# A nanobody loop against the strand and helix of a PH domain

A tryptophan on a helix, close to an accessible β-strand, marked the binding site on the target, a PH domain-containing protein from Eupercaria. All structures and binding effects described here were computed and would need experimental confirmation.

Target sequence: MSKLDEHGKWRKHWFVLCDTSLRYYRDIEAEELNDLDGEIDLASCVNVSDCEVEKNYGLQIQTKRAVFTLSAMTSRIQRNWVKLLKQAIQYNLQ

Starting nanobody: QVQLVESGGGLAKPGGSLRLSCVATGTFDSIKNAGWYRQAPGKDRELVAEITSGGSTNYADSVKGRFTISRDDAKNAVYLQMSDLKSEDTAVYYCNIVAAYIGDDYKLERNYWGQGTRVTVSS

The predicted pose of the binder on its target:
């Protein structure tokens, strides 16, 4: 998937969904070296939704502090991510 | 779904030894991290030992030099060798495993916990 950065530019990342966070790395090698590009705290997440983007299939992750915009190459990938993220947020609300 | 089966707990005398075993069964691609936690009556659960996929280990200060964590990825098993046991080691010991699921376009990591195995150290 790709993520929209603070300059409005799309950056490709390798995403790892953990119990309490969504971590993203430049690629799989960066994950192996634990060289993190960023992390979204799922305990602070309030919503995940579809979103319209110019190309591809978008989604937004709303947290208490920020909104993150992501895009997937196919609608199947996008829907799967929305489902996974909603489940993870619900798990963190226990 | 992953299930953890713990064994090896029981009664021991001070200075004695026990070996805990934890076997993960179910559907997953690999074990990333694994560890042992313990909870004494009326206390919070605490980390005892942990081991990474690369073999790096970390121990609580109270068990350093007495306990050894190891893993066998072919058996999906994690072990805790406890030696020189003390009454302070009396607790329920829980296995913790982080299982990884690798898809074409994502990775999912999930924590799993065992039911616990009781260790009692008394004279």
């Amino acid at each position: 998937m790709s993520k929209l950065d603070e300059h409005g530019k799309w950056r490709k990342h390798w995403f790892v969904l953990c119990d309490t966070s969504l971590r993203y790395y430049r690629d799989i090698e960066a994950e192996e070296l634990n060289d993190l590009d960023g992390e979204i705290d799922l305990a602070s997440c309030v919503n995940v939704s579809d979103c319209e983007v110019e190309k591809n299939y978008g989604l937004q992750i709303q947290t208490k502090r920020a909104v993150f915009t992501l895009s997937a190459m196919t609608s199947r990938i996008q829907r799967n991510w929305v489902k996974l993220l909603k489940q993870a947020i619900q798990y963190n609300l226990q | 779904q992953v299930q953890l089966v713990e064994s090896g707990g029981g009664l021991a005398k001070p200075g004695g030894s026990l070996r805990l075993s934890c076997v993960a069964t179910g559907t997953f691609d690999s074990i990333k991290n694994a560890g042992w936690y313990r909870q004494a009556p009326g206390k919070d659960r605490e980390l005892v030992a942990e081991i990474t996929s690369g073999g790096s280990t970390n121990y609580a200060d109270s068990v350093k030099g007495r306990f050894t964590i190891s893993r066998d990825d072919a058996k999906n098993a994690v072990y805790l060798q406890m030696s020189d046991l003390k009454s302070e080691d009396t607790a329920v010991y829980y296995c913790n495993i982080v299982a990884a699921y690798i898809g074409d376009d994502y990775k999912l990591e999930r924590n799993y916990w065992g039911q616990g195995t009781r260790v009692t150290v008394s004279s």

Numbering ran sequentially along each chain, not by an antibody scheme. The nanobody initially met the target through residues 105–109 and 111 of its CDR3 loop. Each mutant was made from, and compared with, the best design so far, called the parent.

## The central strand and neighbouring helix

The predicted interaction between the target and the D104T/L108F mutant suffered. In the parent, D104 had only grazed target W14, while L108 had rested on target L17. The mutant could not be placed reliably, leaving the role of each mutation unclear.

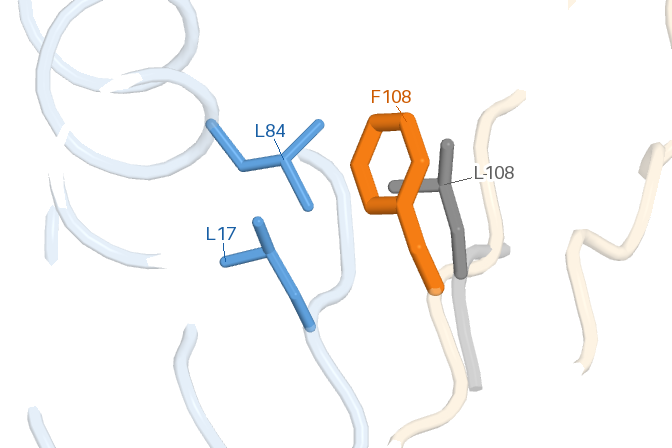
L108F near target L17 and L84, with the old side chain in gray, the new one in orange and target residues in blue. Only one of the repeated predictions is pictured each time, with dashes for its possible hydrogen bonds; the discussion ignores those that don't recur across predictions.

With Y106V and K107F, the binder's modelled hold on the target loosened. Y106 had covered target W81 and L84, and K107 had lain across target W14 and V16 while forming a salt bridge to E31. No dependable pose emerged. Phenylalanine cannot form that bridge, which may have contributed.

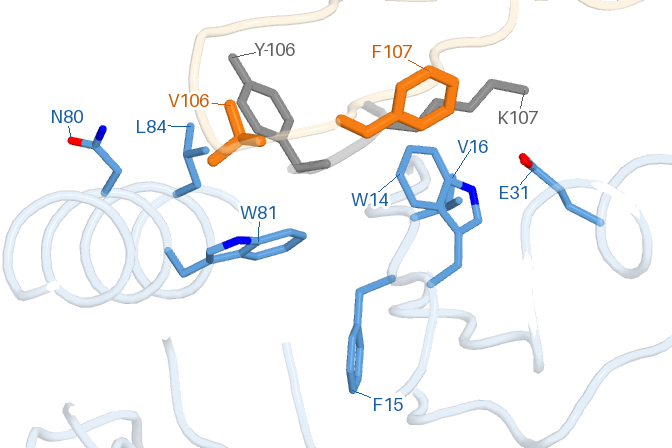
K107F and Y106V with target W14, V16, E31, W81 and L84.

The Y106F and N111Q mutations were roughly neutral with respect to predicted affinity, and neither was kept. F106 still touched target W81 but not L84, and Q111 preserved the backbone hydrogen bond to target D19. The tyrosine hydroxyl therefore appeared dispensable.

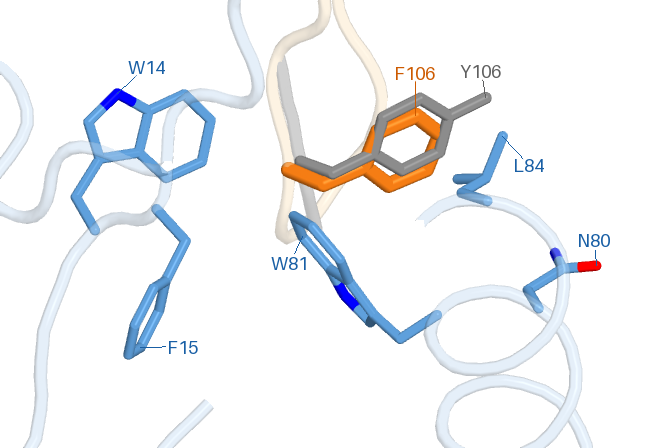
Y106F beside target N80, W81 and L84.

## Along the helix

The computed interaction with the target benefited from D104E and R110W, and this mutant became the parent. E104 made a salt bridge to target R76 that the shorter aspartate had not. Where R110 had brushed target D19, the broad indole of W110 lay against C18, D19, A88 and Y91, although binder E109 lost contact with target C18. Either mutation could have supplied the gain.

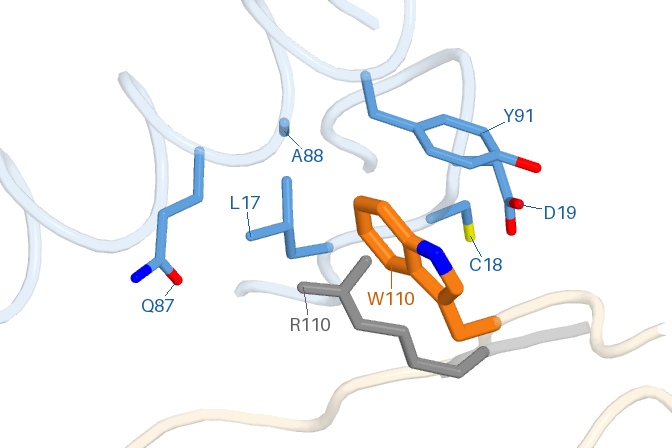
R110W among target C18, D19, A88 and Y91.

With D105E and L108W, the predicted hold loosened sharply. The parent had a hydrogen bond from D105 to target W81 and packing between L108 and target L17, but the mutant had no trustworthy placement. As with L108F, an aromatic ring may have crowded the space between strand and helix, though D105E could also have been responsible.

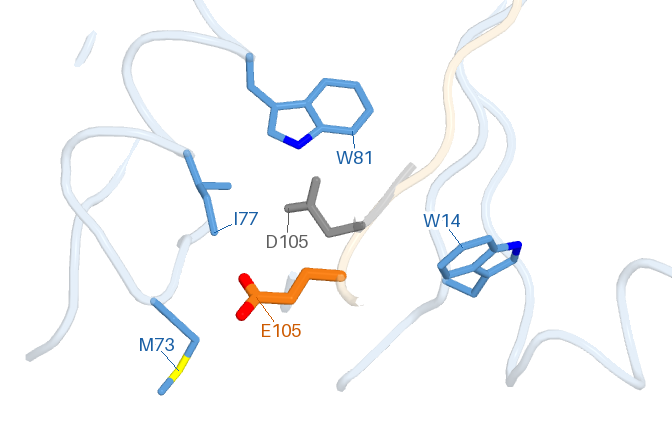
D105E near target W14, I77 and W81.

Y106T and L108V left the expected affinity about the same and were not adopted. T106 maintained contact with target W81 and L84, and V108 touched both L17 and L84. Binder E104 and D105 gained contact with target I77, and D105 bonded to the backbone of target M1, while K107 lost its backbone bond to target F15. Smaller side chains thus seemed tolerable at both mutated positions.

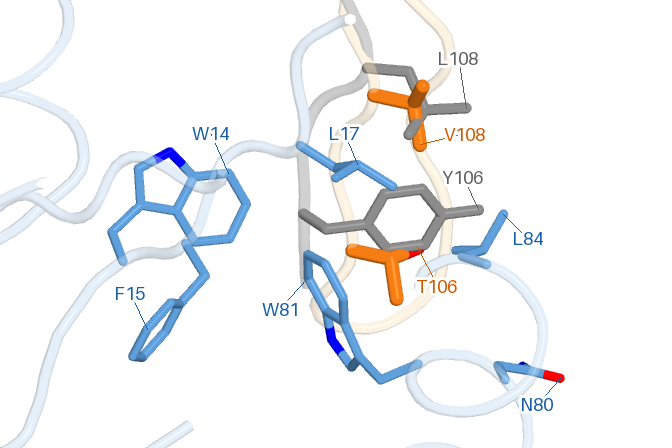
Y106T and L108V with target L17, W81 and L84.

The modelled interaction of the Y106M/N111T mutant with the target improved, and both mutations were carried forward. M106 reached target N80 as well as W81 and L84, suggesting that a flexible hydrophobic chain fitted the helix well. T111 retained hydrogen bonding to target D19. Binder E104 and D105 again picked up target I77, and D105 the M1 backbone, while W110 lost target Y91. Neither mutation was tested alone.

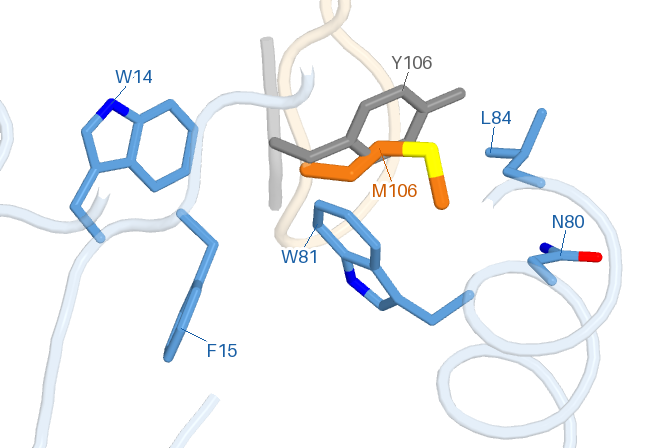
Y106M beside target N80, W81 and L84.

## The strand and its flanks

With E104D, M106Y and E109F, the computed hold became far looser. D104 lacked the salt bridge to target R76 and the contact with I77, Y106 touched only target W81, and D105 lost its backbone bond to that tryptophan. F109 added packing against target C18 and a backbone bond to D19, but these apparently did not compensate.

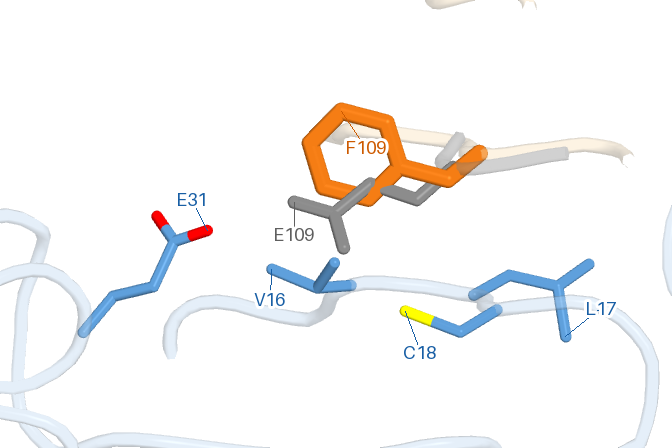
E109F with target V16, L17, C18 and E31.

The D105S and E109L mutations reduced predicted affinity. S105 stayed against target I77 but gave up hydrogen bonds to M1 and W81. L109 shifted from target V16 to C18 and removed a negative charge near target E31. Any relief of repulsion seemed to be outweighed by the lost contacts.

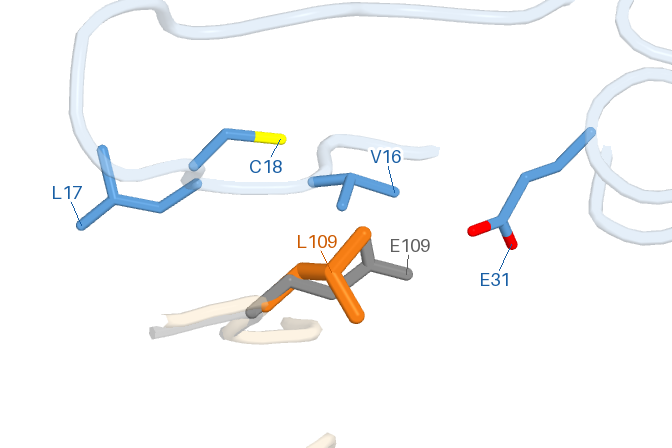
E109L near target V16, C18 and E31.

The predicted interaction benefited from Y101F and W110R, which defined the next parent. Neither aromatic residue at 101 made steady contact with the target. W110, by then packed only against target D19, gave way to an arginine that scarcely reached it, and L108 lost target L84. The contacts did not explain the improvement.

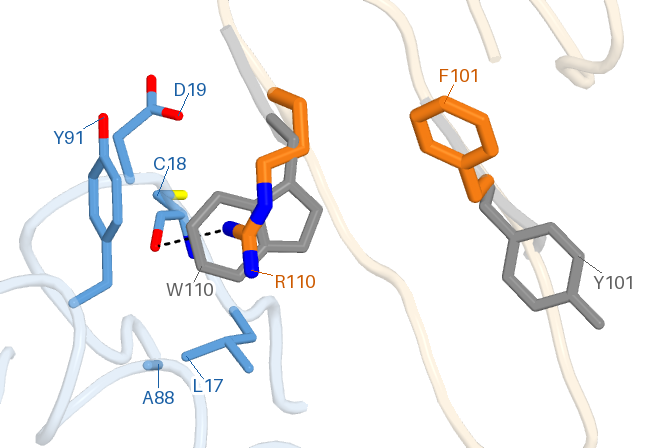
W110R and Y101F, shown with target C18, D19, A88 and Y91.

With E104I and K107Y, the expected hold weakened greatly, and no reliable pose was found. In the parent, E104 and K107 had formed salt bridges to target R76 and E31, respectively. Neutral replacements could supply neither, a plausible cause of the decline.

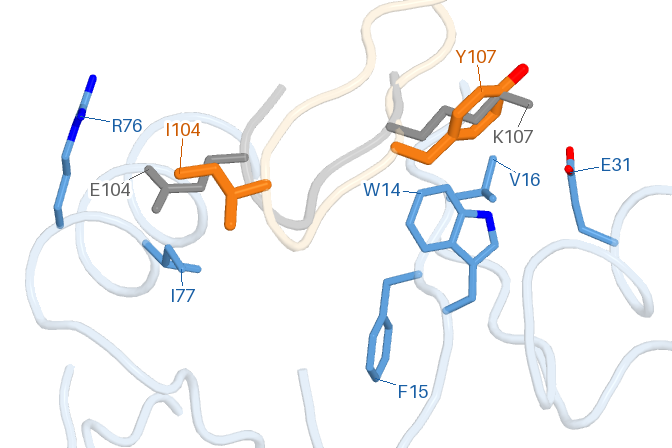
K107Y and E104I with target W14, E31, R76 and I77.

K32P and R110Q strongly reduced computed affinity. Binder K32, in CDR1, had formed its own salt bridge to target E31, whereas proline made no lasting contact. Q110, like arginine, only skimmed target D19. M106 lost target N80, although K107 regained its backbone bond to target F15. The missing charge or a proline-constrained CDR1 offered likely, but unproven, explanations.

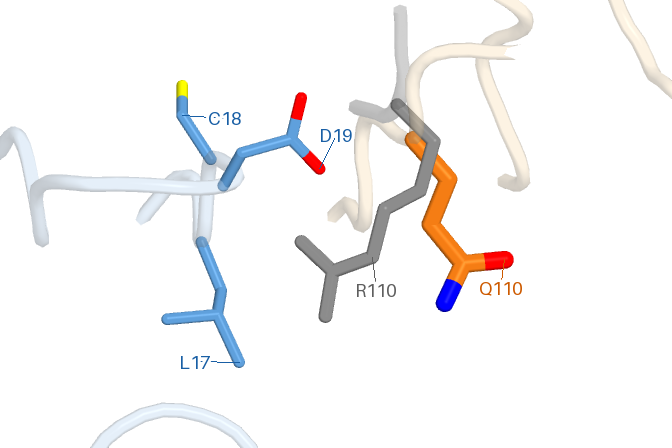
R110Q beside target L17, C18 and D19.

The modelled interaction between the target and the L108F/E109D mutant suffered severely. L108 had leaned on target L17, and E109 had paired with the L17 backbone while touching V16 and C18. Like the earlier mutants with an aromatic residue at 108, this one could not be positioned with confidence, although the shorter acid at 109 may have shared the blame.

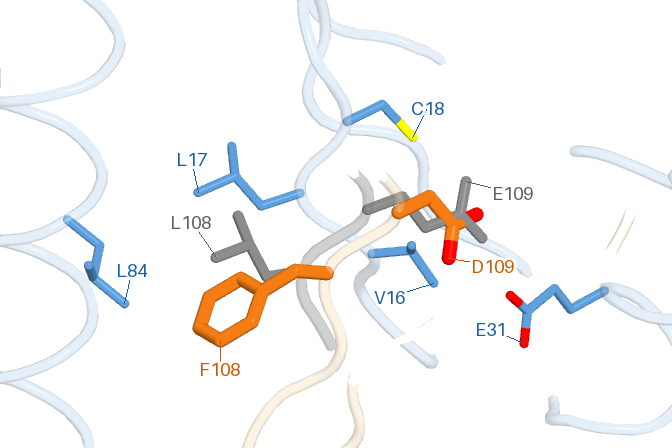
E109D and L108F with target V16, L17, C18 and L84.

With F101N and R110A, the predicted hold slackened. Position 101 still had no stable target contact, and position 110 remained marginal at target D19. M106 lost target N80, while K107 gained a backbone bond to target F15 and L108 reached target L84. These mixed shifts gave no clear reason for the result.

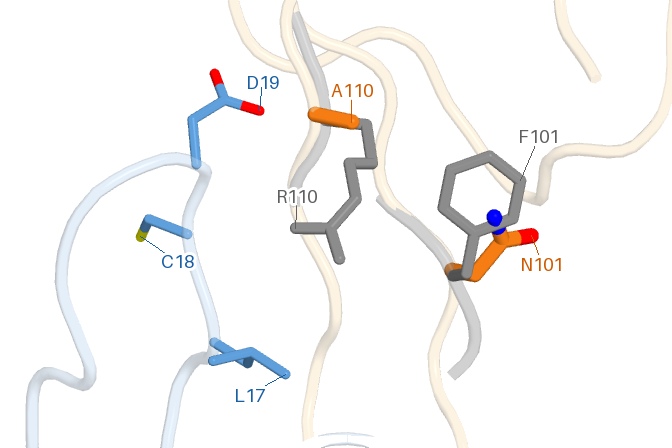
R110A and F101N, shown with target L17, C18 and D19.

The A100I, L108V and R110W mutations enhanced predicted affinity, and all passed into the parent. I100 made no persistent target contact, and V108 preserved the packing against target L17. W110 once more spanned target C18, D19, A88 and Y91. This added coverage was the most visible gain, but the earlier improvement on removing a less engaged W110 suggested that its value depended on context.

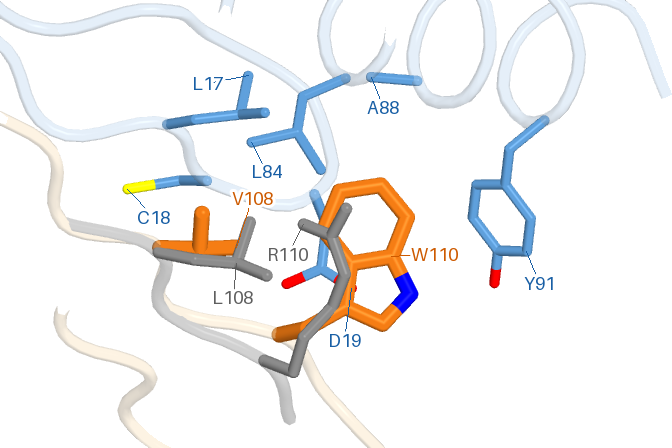
R110W and L108V among target L17, C18, D19, A88 and Y91.

## Charged positions along CDR3

The computed interaction of the E104I/K107W mutant with the target deteriorated markedly. I104 still touched target I77, and W107 kept the packing against target W14 and V16 and the backbone bond to L17. The salt bridges to target R76 and E31 disappeared, as did the contact of E109 with target C18. Packing alone apparently could not replace charge pairing.

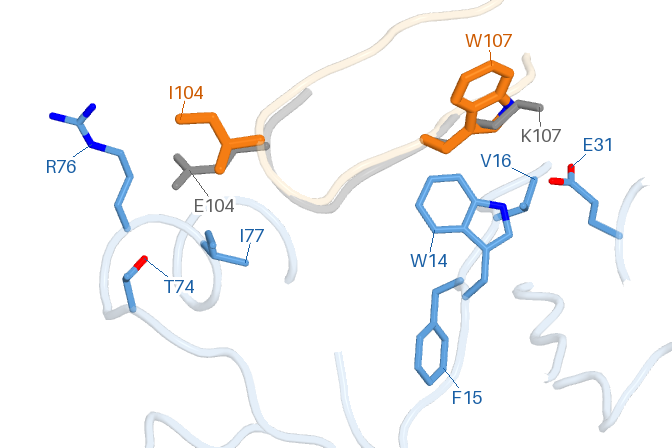
K107W and E104I with target W14, V16, E31, R76 and I77.

With D105R and T111P, the modelled hold loosened drastically. R105 left target M1, I77 and W81 for the backbone of H13 and F15, while E104 lost target R76 and I77 and M106 lost target N80. P111, lacking both an amide hydrogen and a hydroxyl, touched target D19 without hydrogen bonding. Both ends of the binding segment seemed disturbed, despite a restored backbone bond from K107 to target F15.

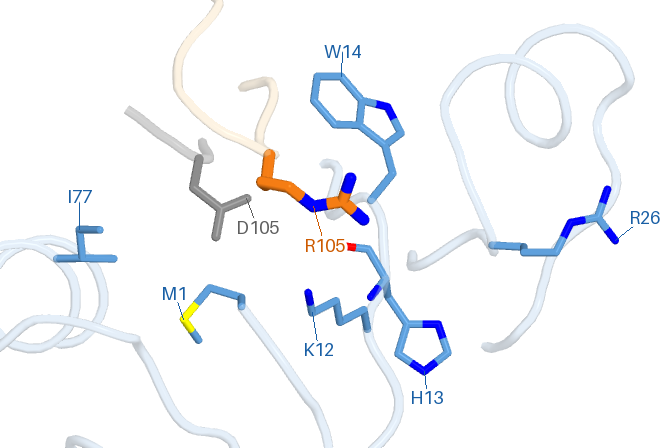
D105R near target M1, H13, W14 and I77.

E104R, E109L and T111R greatly lowered expected affinity. R104 made no steady contact, consistent with repulsion from target R76, and D105 lost its bonds to target M1 and W81. R111 kept only the backbone bond to target D19. L109 added a backbone bond to that residue, but, as with F109, more extensive strand pairing did not rescue the mutant.

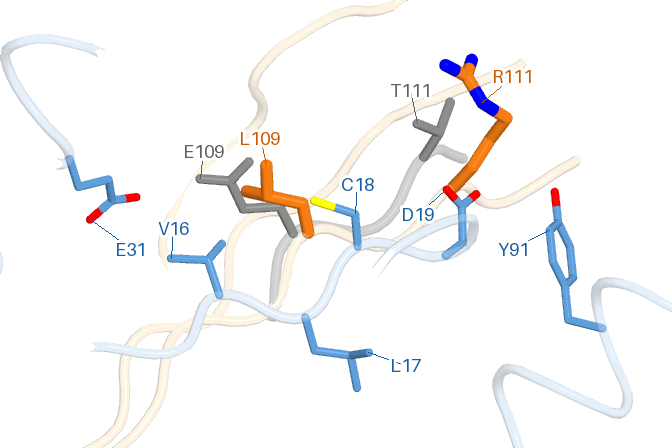
E109L and T111R with target V16, C18, D19 and E31.

The predicted interaction between the target and the V108R/E109N mutant suffered heavily. R108 contacted target L17 and L84, placing a charged residue against hydrophobic side chains, probably at a cost in desolvation. N109 retained the backbone bond to target L17 and contact with C18 but lost V16. The two effects could not be separated.

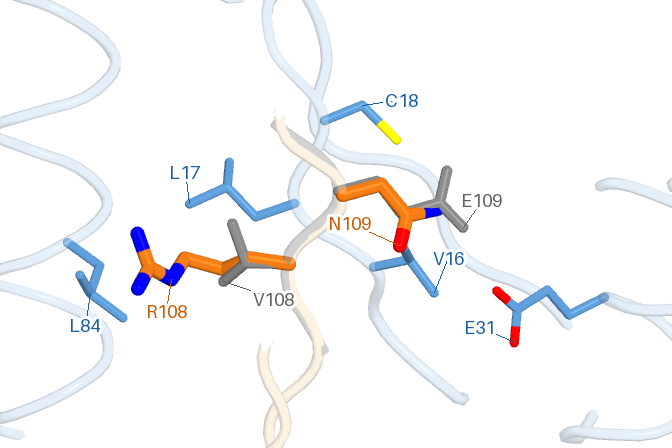
E109N and V108R with target V16, L17, C18 and L84.

## The whole interface

The best design was the parent established by A100I, L108V and R110W, which also carried Y101F, D104E, Y106M and N111T. It was predicted to bind far better than the starting nanobody, and its interface was modelled with confidence.

Final sequence: QVQLVESGGGLAKPGGSLRLSCVATGTFDSIKNAGWYRQAPGKDRELVAEITSGGSTNYADSVKGRFTISRDDAKNAVYLQMSDLKSEDTAVYYCNIVAIFIGEDMKVEWTYWGQGTRVTVSS

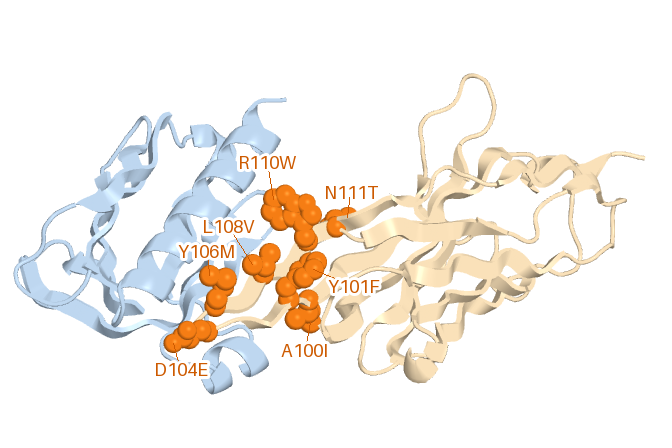
The final complex, with the target in pale blue, the binder in pale orange and side chains that differ from the start as orange spheres.

The predictions favored a binder whose residues 104–111 paired with the target backbone at L17 and covered the adjacent helix. Because mutations came in groups, preferences at single positions remained inferences. The favored charges were a glutamate at 104, long enough to reach target R76, and lysines at 107 and 32 facing target E31. Aspartate at 105 supplied hydrogen bonds to target M1 and W81, and threonine at 111 to target D19. For packing, the models favored flexible methionine at 106 against target N80, W81 and L84, valine or leucine at 108 against target L17, and tryptophan at 110 when it extended to target A88 and Y91.

The predictions argued against aromatic residues at 107 or 108, arginine at 108, proline at 32 or 111, and removing or reversing the charges at 104 and 105. Every mutant that replaced E109 also fared worse, so its proximity to the like charge of target E31 was not sufficient reason to change it.